# Substitutions in a minibinder against a CheX-like domain

The target was a bacterial chemotaxis phosphatase CheX-like domain-containing protein.

Target sequence: MKQEEIQVFINGTISYFAEVTGEKAELGIPYTKGPEQLLLDYSGHIGISGNRRGGLYITCPREMLAEITRKILLTDEVDDQSIFDMIGEIANTIGGNARTSFGSDFNISVPTIFKGKPSNFRIVLRTPVVVLPINWKGFQAYLVVGID

Starting minibinder sequence: NPFLEFIGGNPGDVDSRPYIATEKHRALMALARAIQRTKRMLAESDGSDTAALEALLEELERLIRAVYRSN

The two are predicted to dock like this:
Amino acid sequence: MKQEEIQVFINGTISYFAEVTGEKAELGIPYTKGPEQLLLDYSGHIGISGNRRGGLYITCPREMLAEITRKILLTDEVDDQSIFDMIGEIANTIGGNARTSFGSDFNISVPTIFKGKPSNFRIVLRTPVVVLPINWKGFQAYLVVGID
Amino acid sequence: NPFLEFIGGNPGDVDSRPYIATEKHRALMALARAIQRTKRMLAESDGSDTAALEALLEELERLIRAVYRSN
């Protein structure tokens, strides 16, 4: 993946947090992912096809998603389903923001959202796989992108 | 999905599903964005429209809470 393409995902991620929560995220230095699983409490995966092929996933601590959900919905009472749905909405927004830059022949799938670290499937991304660390209100999450 | 590959194990060990945005989710996200946009307008206001923007913000906040609590 080219540096310009990494910047598309950086910008799209920053835009999500600023536009939706009103609180800016700080992105860490992108790095090439090693072989070990990088999965936190909740994850959302999107397949990508068209002028690029591969996928991405966003992975977050539960408490981060809870805080995002409380902040967006202006409530202290959030249920697990709303928190779980939020990882899907983040994935949709980041994918949609990327599509704006990559053009109409950049197709994103419906997200698959999941909890924990699955033992019965793996996420298959196109190499090289890039990790974008995300810090928001002291929470650490990761956007993981593998497209060719 | 060609990017999630089954590798064995117990099928019941993973809690996963597709995320399909409902009308409720789309409404909540649209209201959230409108709230942030209104807050930015208030921050940039010279005072001439402050009362109108504050009233709009109050109504948007009421609506998002009502939509969230609805079934």

All structures and binding effects described here were predicted by computation, and none was measured.

## The helices and the long N-terminal loop

Variant 1, with binder substitutions A32R and Y68W, came out far behind the starting design in the prediction. Y68, on the second helix, had hydrogen-bonded to target S82 and the backbone of target E77. Tryptophan, lacking the hydroxyl, kept only packing contacts. On the first helix, R32 bonded to the backbone of target V20, but binder R33 and Q36 lost contacts nearby, possibly through crowding. The starting design remained the parent sequence, the best so far and the basis for further substitutions.

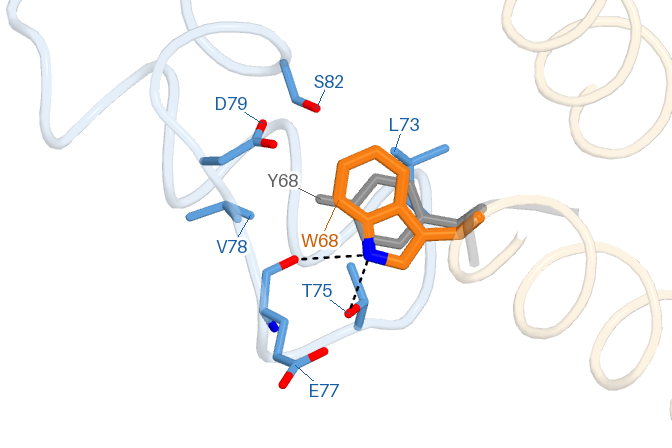
Y68W beside target L73, T75, E77 and S82, with the old side chain gray, the new one orange and target residues blue. In every panel, a dashed line is a polar contact in that particular model; the text goes by what most predictions agree on, which may be fewer bonds.

Variant 2 (F3H, D13N, R17L, R33M) ranked lower than the parent sequence. In the binder's loop, H3 and N13 added hydrogen bonds to target G54 and N120. However, replacing the arginines removed salt bridges to target D85 and E19, and L17 did not reach target F84. These losses may have outweighed the new bonds.

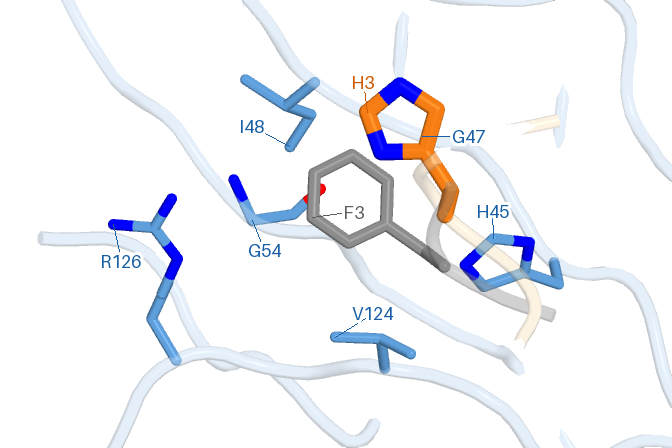
F3H with target H45, G47, I48, G54 and V124.

## The loop around binder position 19

P2I, V14H, R17T and Y19G, combined in variant 3, were predicted to diminish binding greatly. Y19 had lain against target D85, G88, E89, N92, P111 and I113 and hydrogen-bonded to E89, which glycine, with no side chain, could not reproduce. T17 only grazed the target, H14 lost valine's contacts with target P118 and F121, and the binder shifted position.

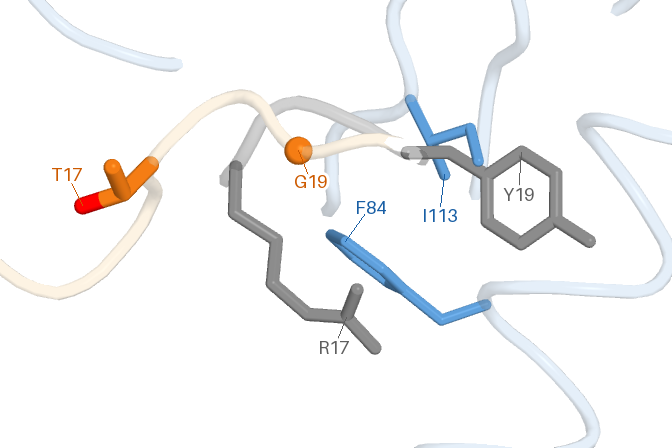
Y19G and R17T near target F84 and I113, with the old binder laid onto the new pose.

Variant 4 paired P18D with Y19V and ranked far lower than the parent sequence. D18 gained a hydrogen bond to target T112. V19 kept the backbone bond to target P111 and the contact with I113, but no longer touched the target helix carrying D85 and E89. Valine was probably too short to span the site.

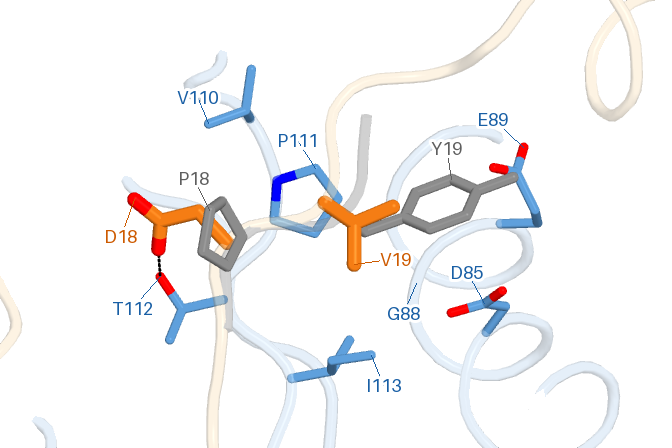
Y19V and P18D with target D85, E89, P111, T112 and I113.

## Helix contacts and the target segment N120–V124

In variant 5, D13P, A21F, R65F and R69K were together predicted to be very harmful. Binder R65 had both touched target L74 and hydrogen-bonded to its backbone. Phenylalanine cannot donate such a side-chain bond, and it rested on target T75 instead. Binder I64 also left L74. A new salt bridge from K69 to target E77 and a contact from F21 to target E89 apparently did not compensate.

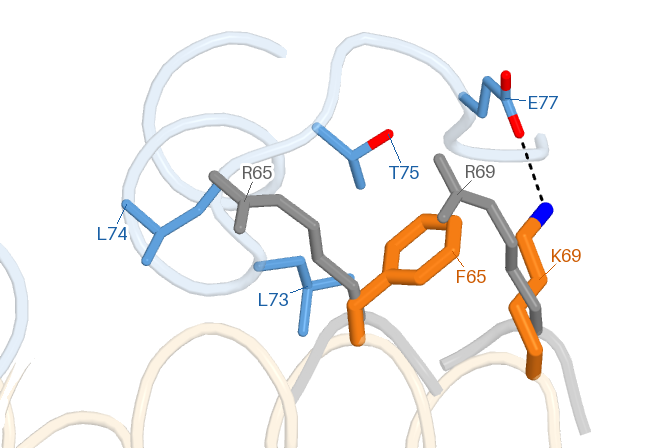
R65F and R69K beside target L73, L74, T75 and E77.

Variant 6, carrying F6M and A32G, came out behind in the prediction. Position 6 exchanged a contact with target N120 for one with F121, while position 32 stayed in marginal contact. These small changes did not explain the result, although glycine may have destabilized the binder's first helix.

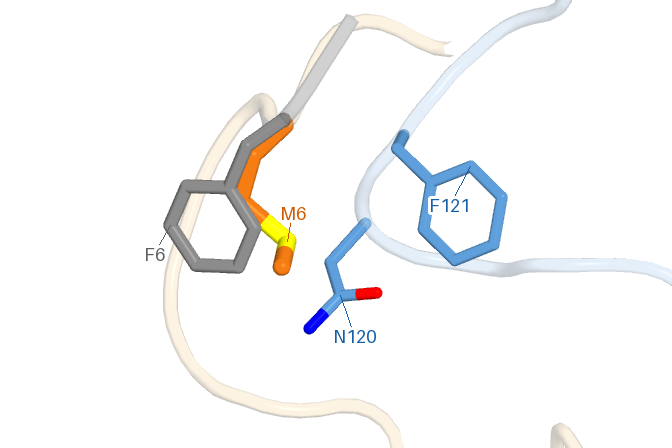
F6M next to target N120 and F121.

The L4S and Q36H substitutions of variant 7 were predicted to diminish binding. L4 had occupied a largely nonpolar patch formed by target H45, T112, F121 and I123. The small, polar serine withdrew from it, and neighboring binder E5 lost its backbone bond and salt bridge to target R122. H36 added a bond to the backbone of target V20, but the loosened loop may have mattered more.

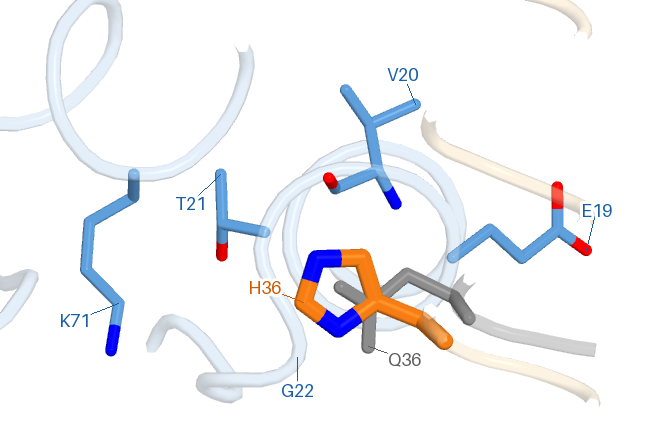
Q36H with target E19, V20, T21 and G22.

Variant 8 (E5I, D13M, M29E, R33S) fell far behind the parent sequence in the prediction. I5 lost the polar links to target R122, S33 lost the salt bridge to target E19, and binder L4 slipped from most of its patch. On the first helix, M29E placed a negative charge near target E89, a likely source of repulsion.

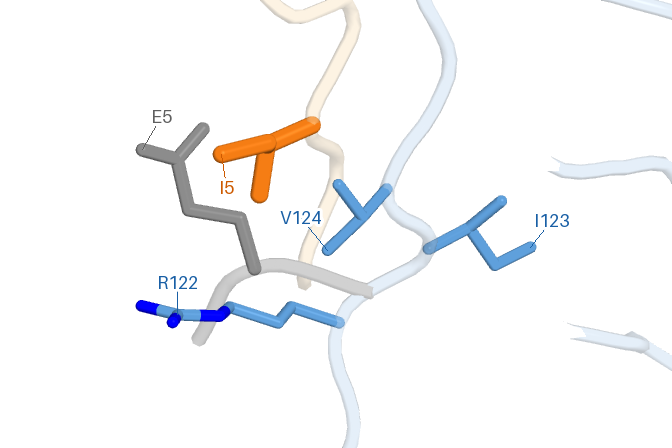
E5I near target R122, I123 and V124, with the old binder laid onto the new pose.

Variant 9 combined L4R with G8E and was predicted to boost binding. R4 made no stable contact, but binder F3 now reached target T112 and F114, and binder F6 met target H45. E8 lay against target V124 and took over the backbone bond to R122 from binder E5. The loop thus appeared to slide into a new alignment in which other residues covered for the leucine, something not seen with L4S. This variant became the parent sequence.

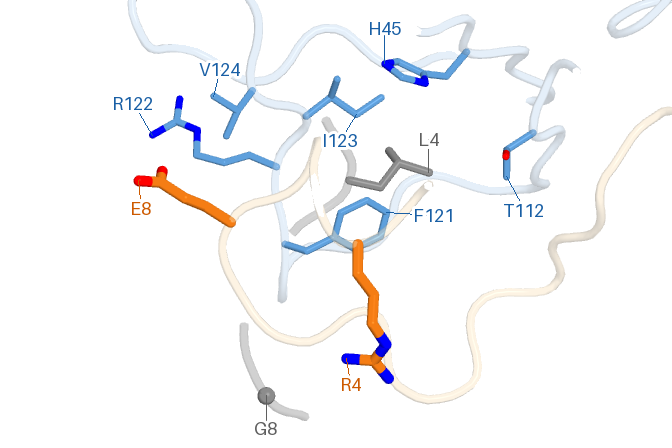
L4R and G8E with target H45, T112, F121, R122 and V124.

## The central loop and adjoining helix positions

With E8D, Y19M, E61N and R65A, variant 10 ranked far lower than its parent sequence. No reliable binding arrangement emerged, so the new contacts were unknown. The substitutions removed the Y19 ring and hydroxyl, shortened the residue touching target V124, and altered binder E61 and R65, which had both rested on target L74.

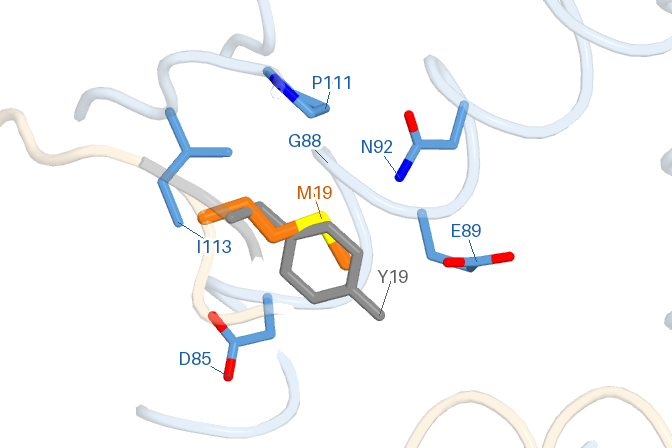
Y19M with target D85, G88, E89, N92, P111 and I113.

Variant 11 introduced V14Y, D15V, A32L and R65F, a set predicted to be strongly harmful. This binder could not be placed with confidence either. V14 had fitted against target F114, P118 and F121, and A32 against target I72, so larger residues may have crowded these sites. Valine also could not keep the salt bridge from D15 to target K115.

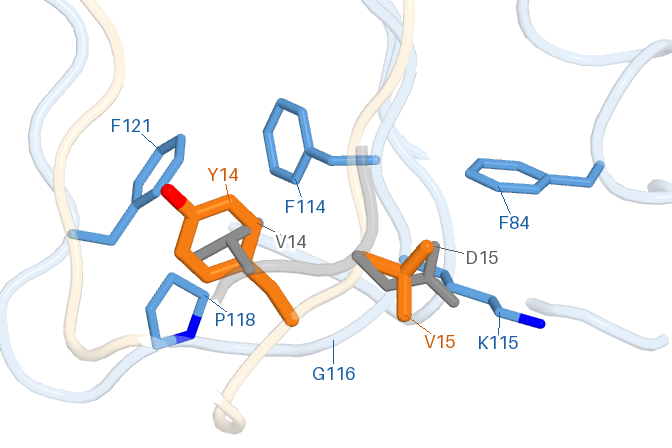
V14Y and D15V near target F114, K115, P118 and F121.

The prediction put variant 12 (V14E, R17Y, Y19D, M29N) far behind the parent sequence, again without a dependable model of the complex. Acidic residues replaced V14, which had faced nonpolar target side chains, and Y19, which had faced the acidic target D85 and E89. Both were plausible mismatches, but their effects could not be separated from those of the other substitutions.

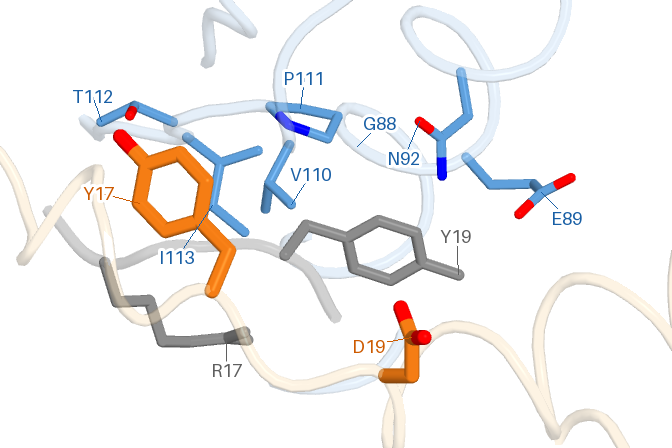
R17Y and Y19D near target E89, N92, P111 and I113, with the variant laid onto the earlier design's pose.

R17N and E61I, in variant 13, were predicted to diminish binding sharply. I61 preserved the contact with target L74. N17 kept its backbone bond to target I113 but lost arginine's packing against F84 and I113 and its salt bridge to D85. The binder shifted, and its F3 and F6 gave up contacts gained in variant 9, suggesting that position 17 helped to seat the loop.

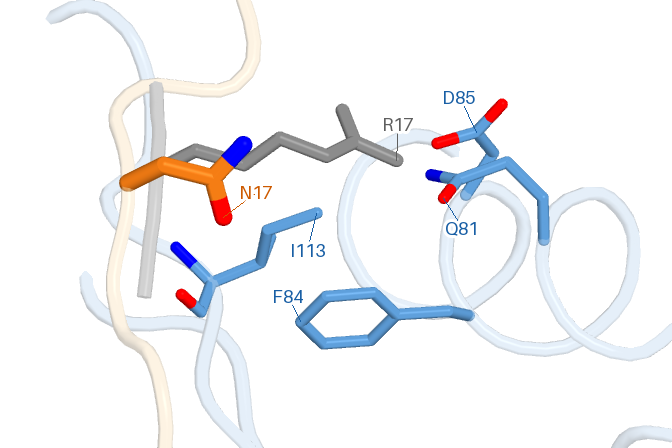
R17N with target F84, D85 and I113.

## The target's strands and the helix around E89

Variant 14 (I7F, N10D, H25Q, L28I) came out ahead in the prediction. I7 had touched only target F121, whereas the larger F7 also reached H45 and I123, much of the patch once held by binder L4. This fuller packing was a plausible source of the gain, though it was not tested alone. Q25 kept the hydrogen bond to target D85, I28 stayed on target L73, and D10 lost the bonds to target N120. All four substitutions entered the parent sequence.

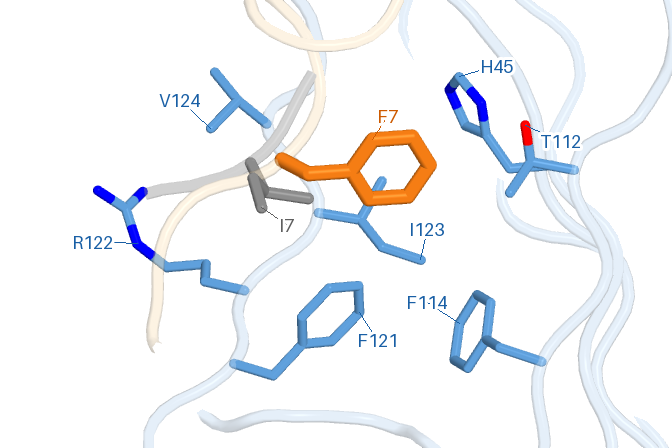
I7F with target H45, T112, F121 and I123.

Variant 15, made of Y19F and A32P, ranked far lower than that parent sequence. F19 retained the tyrosine's packing and backbone bond but lost the hydrogen bond to target E89. P32 touched target V20 and I72, yet proline tends to distort a helix, and binder M29 lost contact with V20. The missing hydroxyl, a strained helix or both could have been responsible.

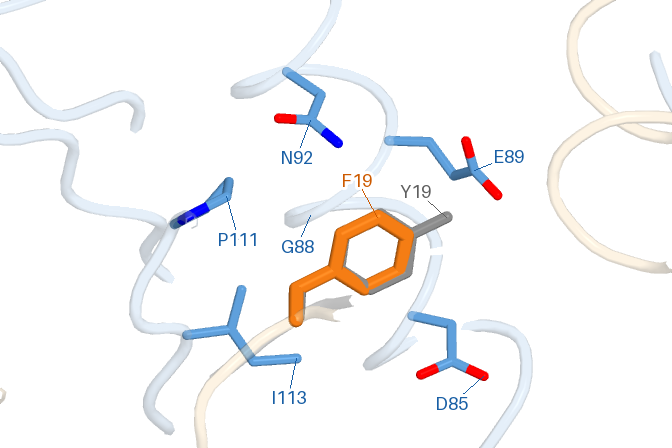
Y19F with target D85, G88, E89, N92, P111 and I113.

In variant 16, E5Y, F7N, E8M and R17I were predicted to be harmless overall, ranking about level with the parent sequence, which was retained. The binder shifted, and its positions 6 to 8 left target H45, R122 and V124. New contacts, from binder S16 to target F121 and binder M29 to target M86, may have offset this. Unlike leucine, threonine and asparagine, I17 stayed packed against target F84 and I113, suggesting that this fit mattered more than the salt bridge.

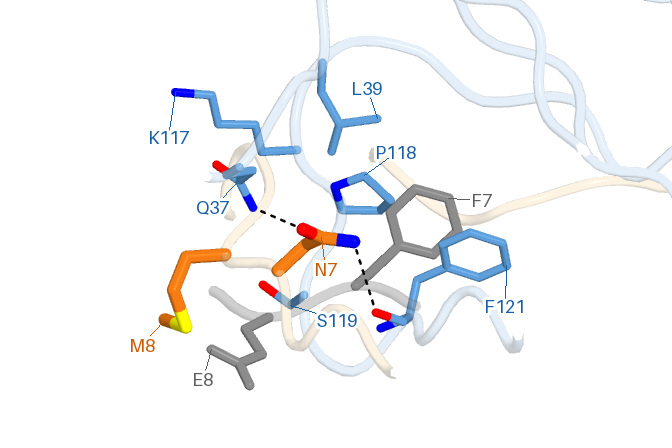
F7N and E8M near target K117, P118, S119 and F121, with the old binder laid onto the new pose.

Variant 17 carried F6D, E8M, S16L and A21P and ranked higher than the parent sequence, which it replaced. S16 had touched target F114, and the larger, nonpolar L16 extended that contact to T112 and F121. D6 added a hydrogen bond to target H45, while P21 made only glancing contacts. M8 kept the backbone bond to target R122 but lost glutamate's salt bridge to it, and binder D15 left target K115. Better packing and the new bond may have outweighed these losses.

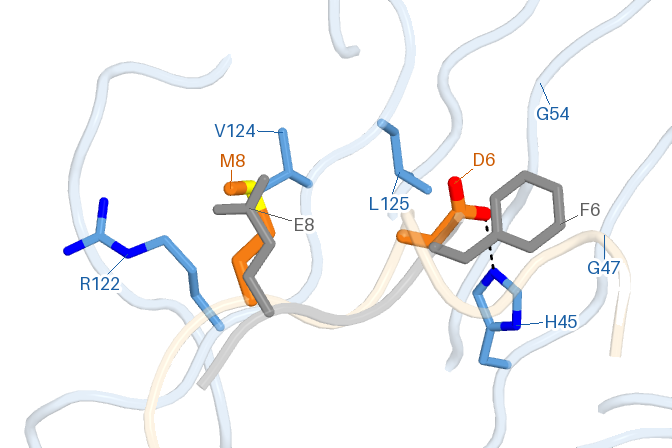
F6D and E8M with target H45, G47, R122 and V124.

V14I, P18Y, R33Y and Q36K, forming variant 18, were predicted to be very harmful. Y33 lost the hydrogen bond that arginine had by then formed with target T93. Q36 had lain along target E19 to G22, whereas K36 touched only E19. Binder F3 also lost target G47, I48 and S109. New contacts from I14 to target F121 and Y18 to target V110 apparently could not make up for this.

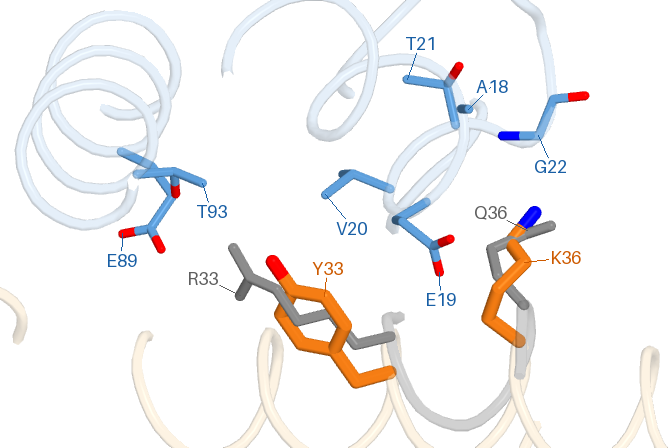
Q36K and R33Y with target E19, V20, T21, G22 and T93.

## What the predictions favored on this target

Variant 17 was the best design, ranking far higher than the start, with a confidently predicted interface. It carried L4R, F6D, I7F, G8M, N10D, S16L, A21P, H25Q and L28I.

Final sequence: NPFREDFMGDPGDVDLRPYIPTEKQRAIMALARAIQRTKRMLAESDGSDTAALEALLEELERLIRAVYRSN

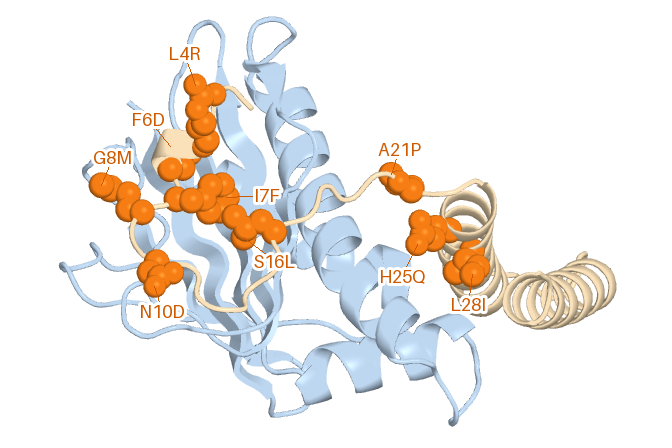
The final complex, with the target pale blue, the binder pale orange and side chains that differ from the start as orange spheres.

Because substitutions always came in groups, preferences at single positions remained inferences. In the binder's loop, the predictions favored nonpolar residues (F3, F7, V14 and L16) over the target surface around H45, T112, F114 and F121. Binder positions 6, 8, 17 and 19 held the loop through backbone bonds to target V124, R122, I113 and P111, and aspartate at 6 also bonded to H45. Position 19 favored tyrosine, with its ring against the target and its hydroxyl available to E89; every variant replacing it ranked far lower. Position 17 appeared to need a side chain that packed against target F84 and I113, as arginine and isoleucine did.

On the binder's first helix, the predictions favored a hydrogen-bonding residue at 25 facing target D85, nonpolar residues at 28 and 29, alanine at 32, and R33 and Q36 beside target V20. On the second helix, E61, I64 and R65 gathered around target L74, and Y68 supplied both packing and hydrogen bonds.

The predictions argued against acidic residues facing target E89, against glycine, proline or bulky residues at binder position 32, and against replacing binder V14 or R65. Salt bridges appeared less important than close packing and backbone pairing, since the best design retained none at its interface.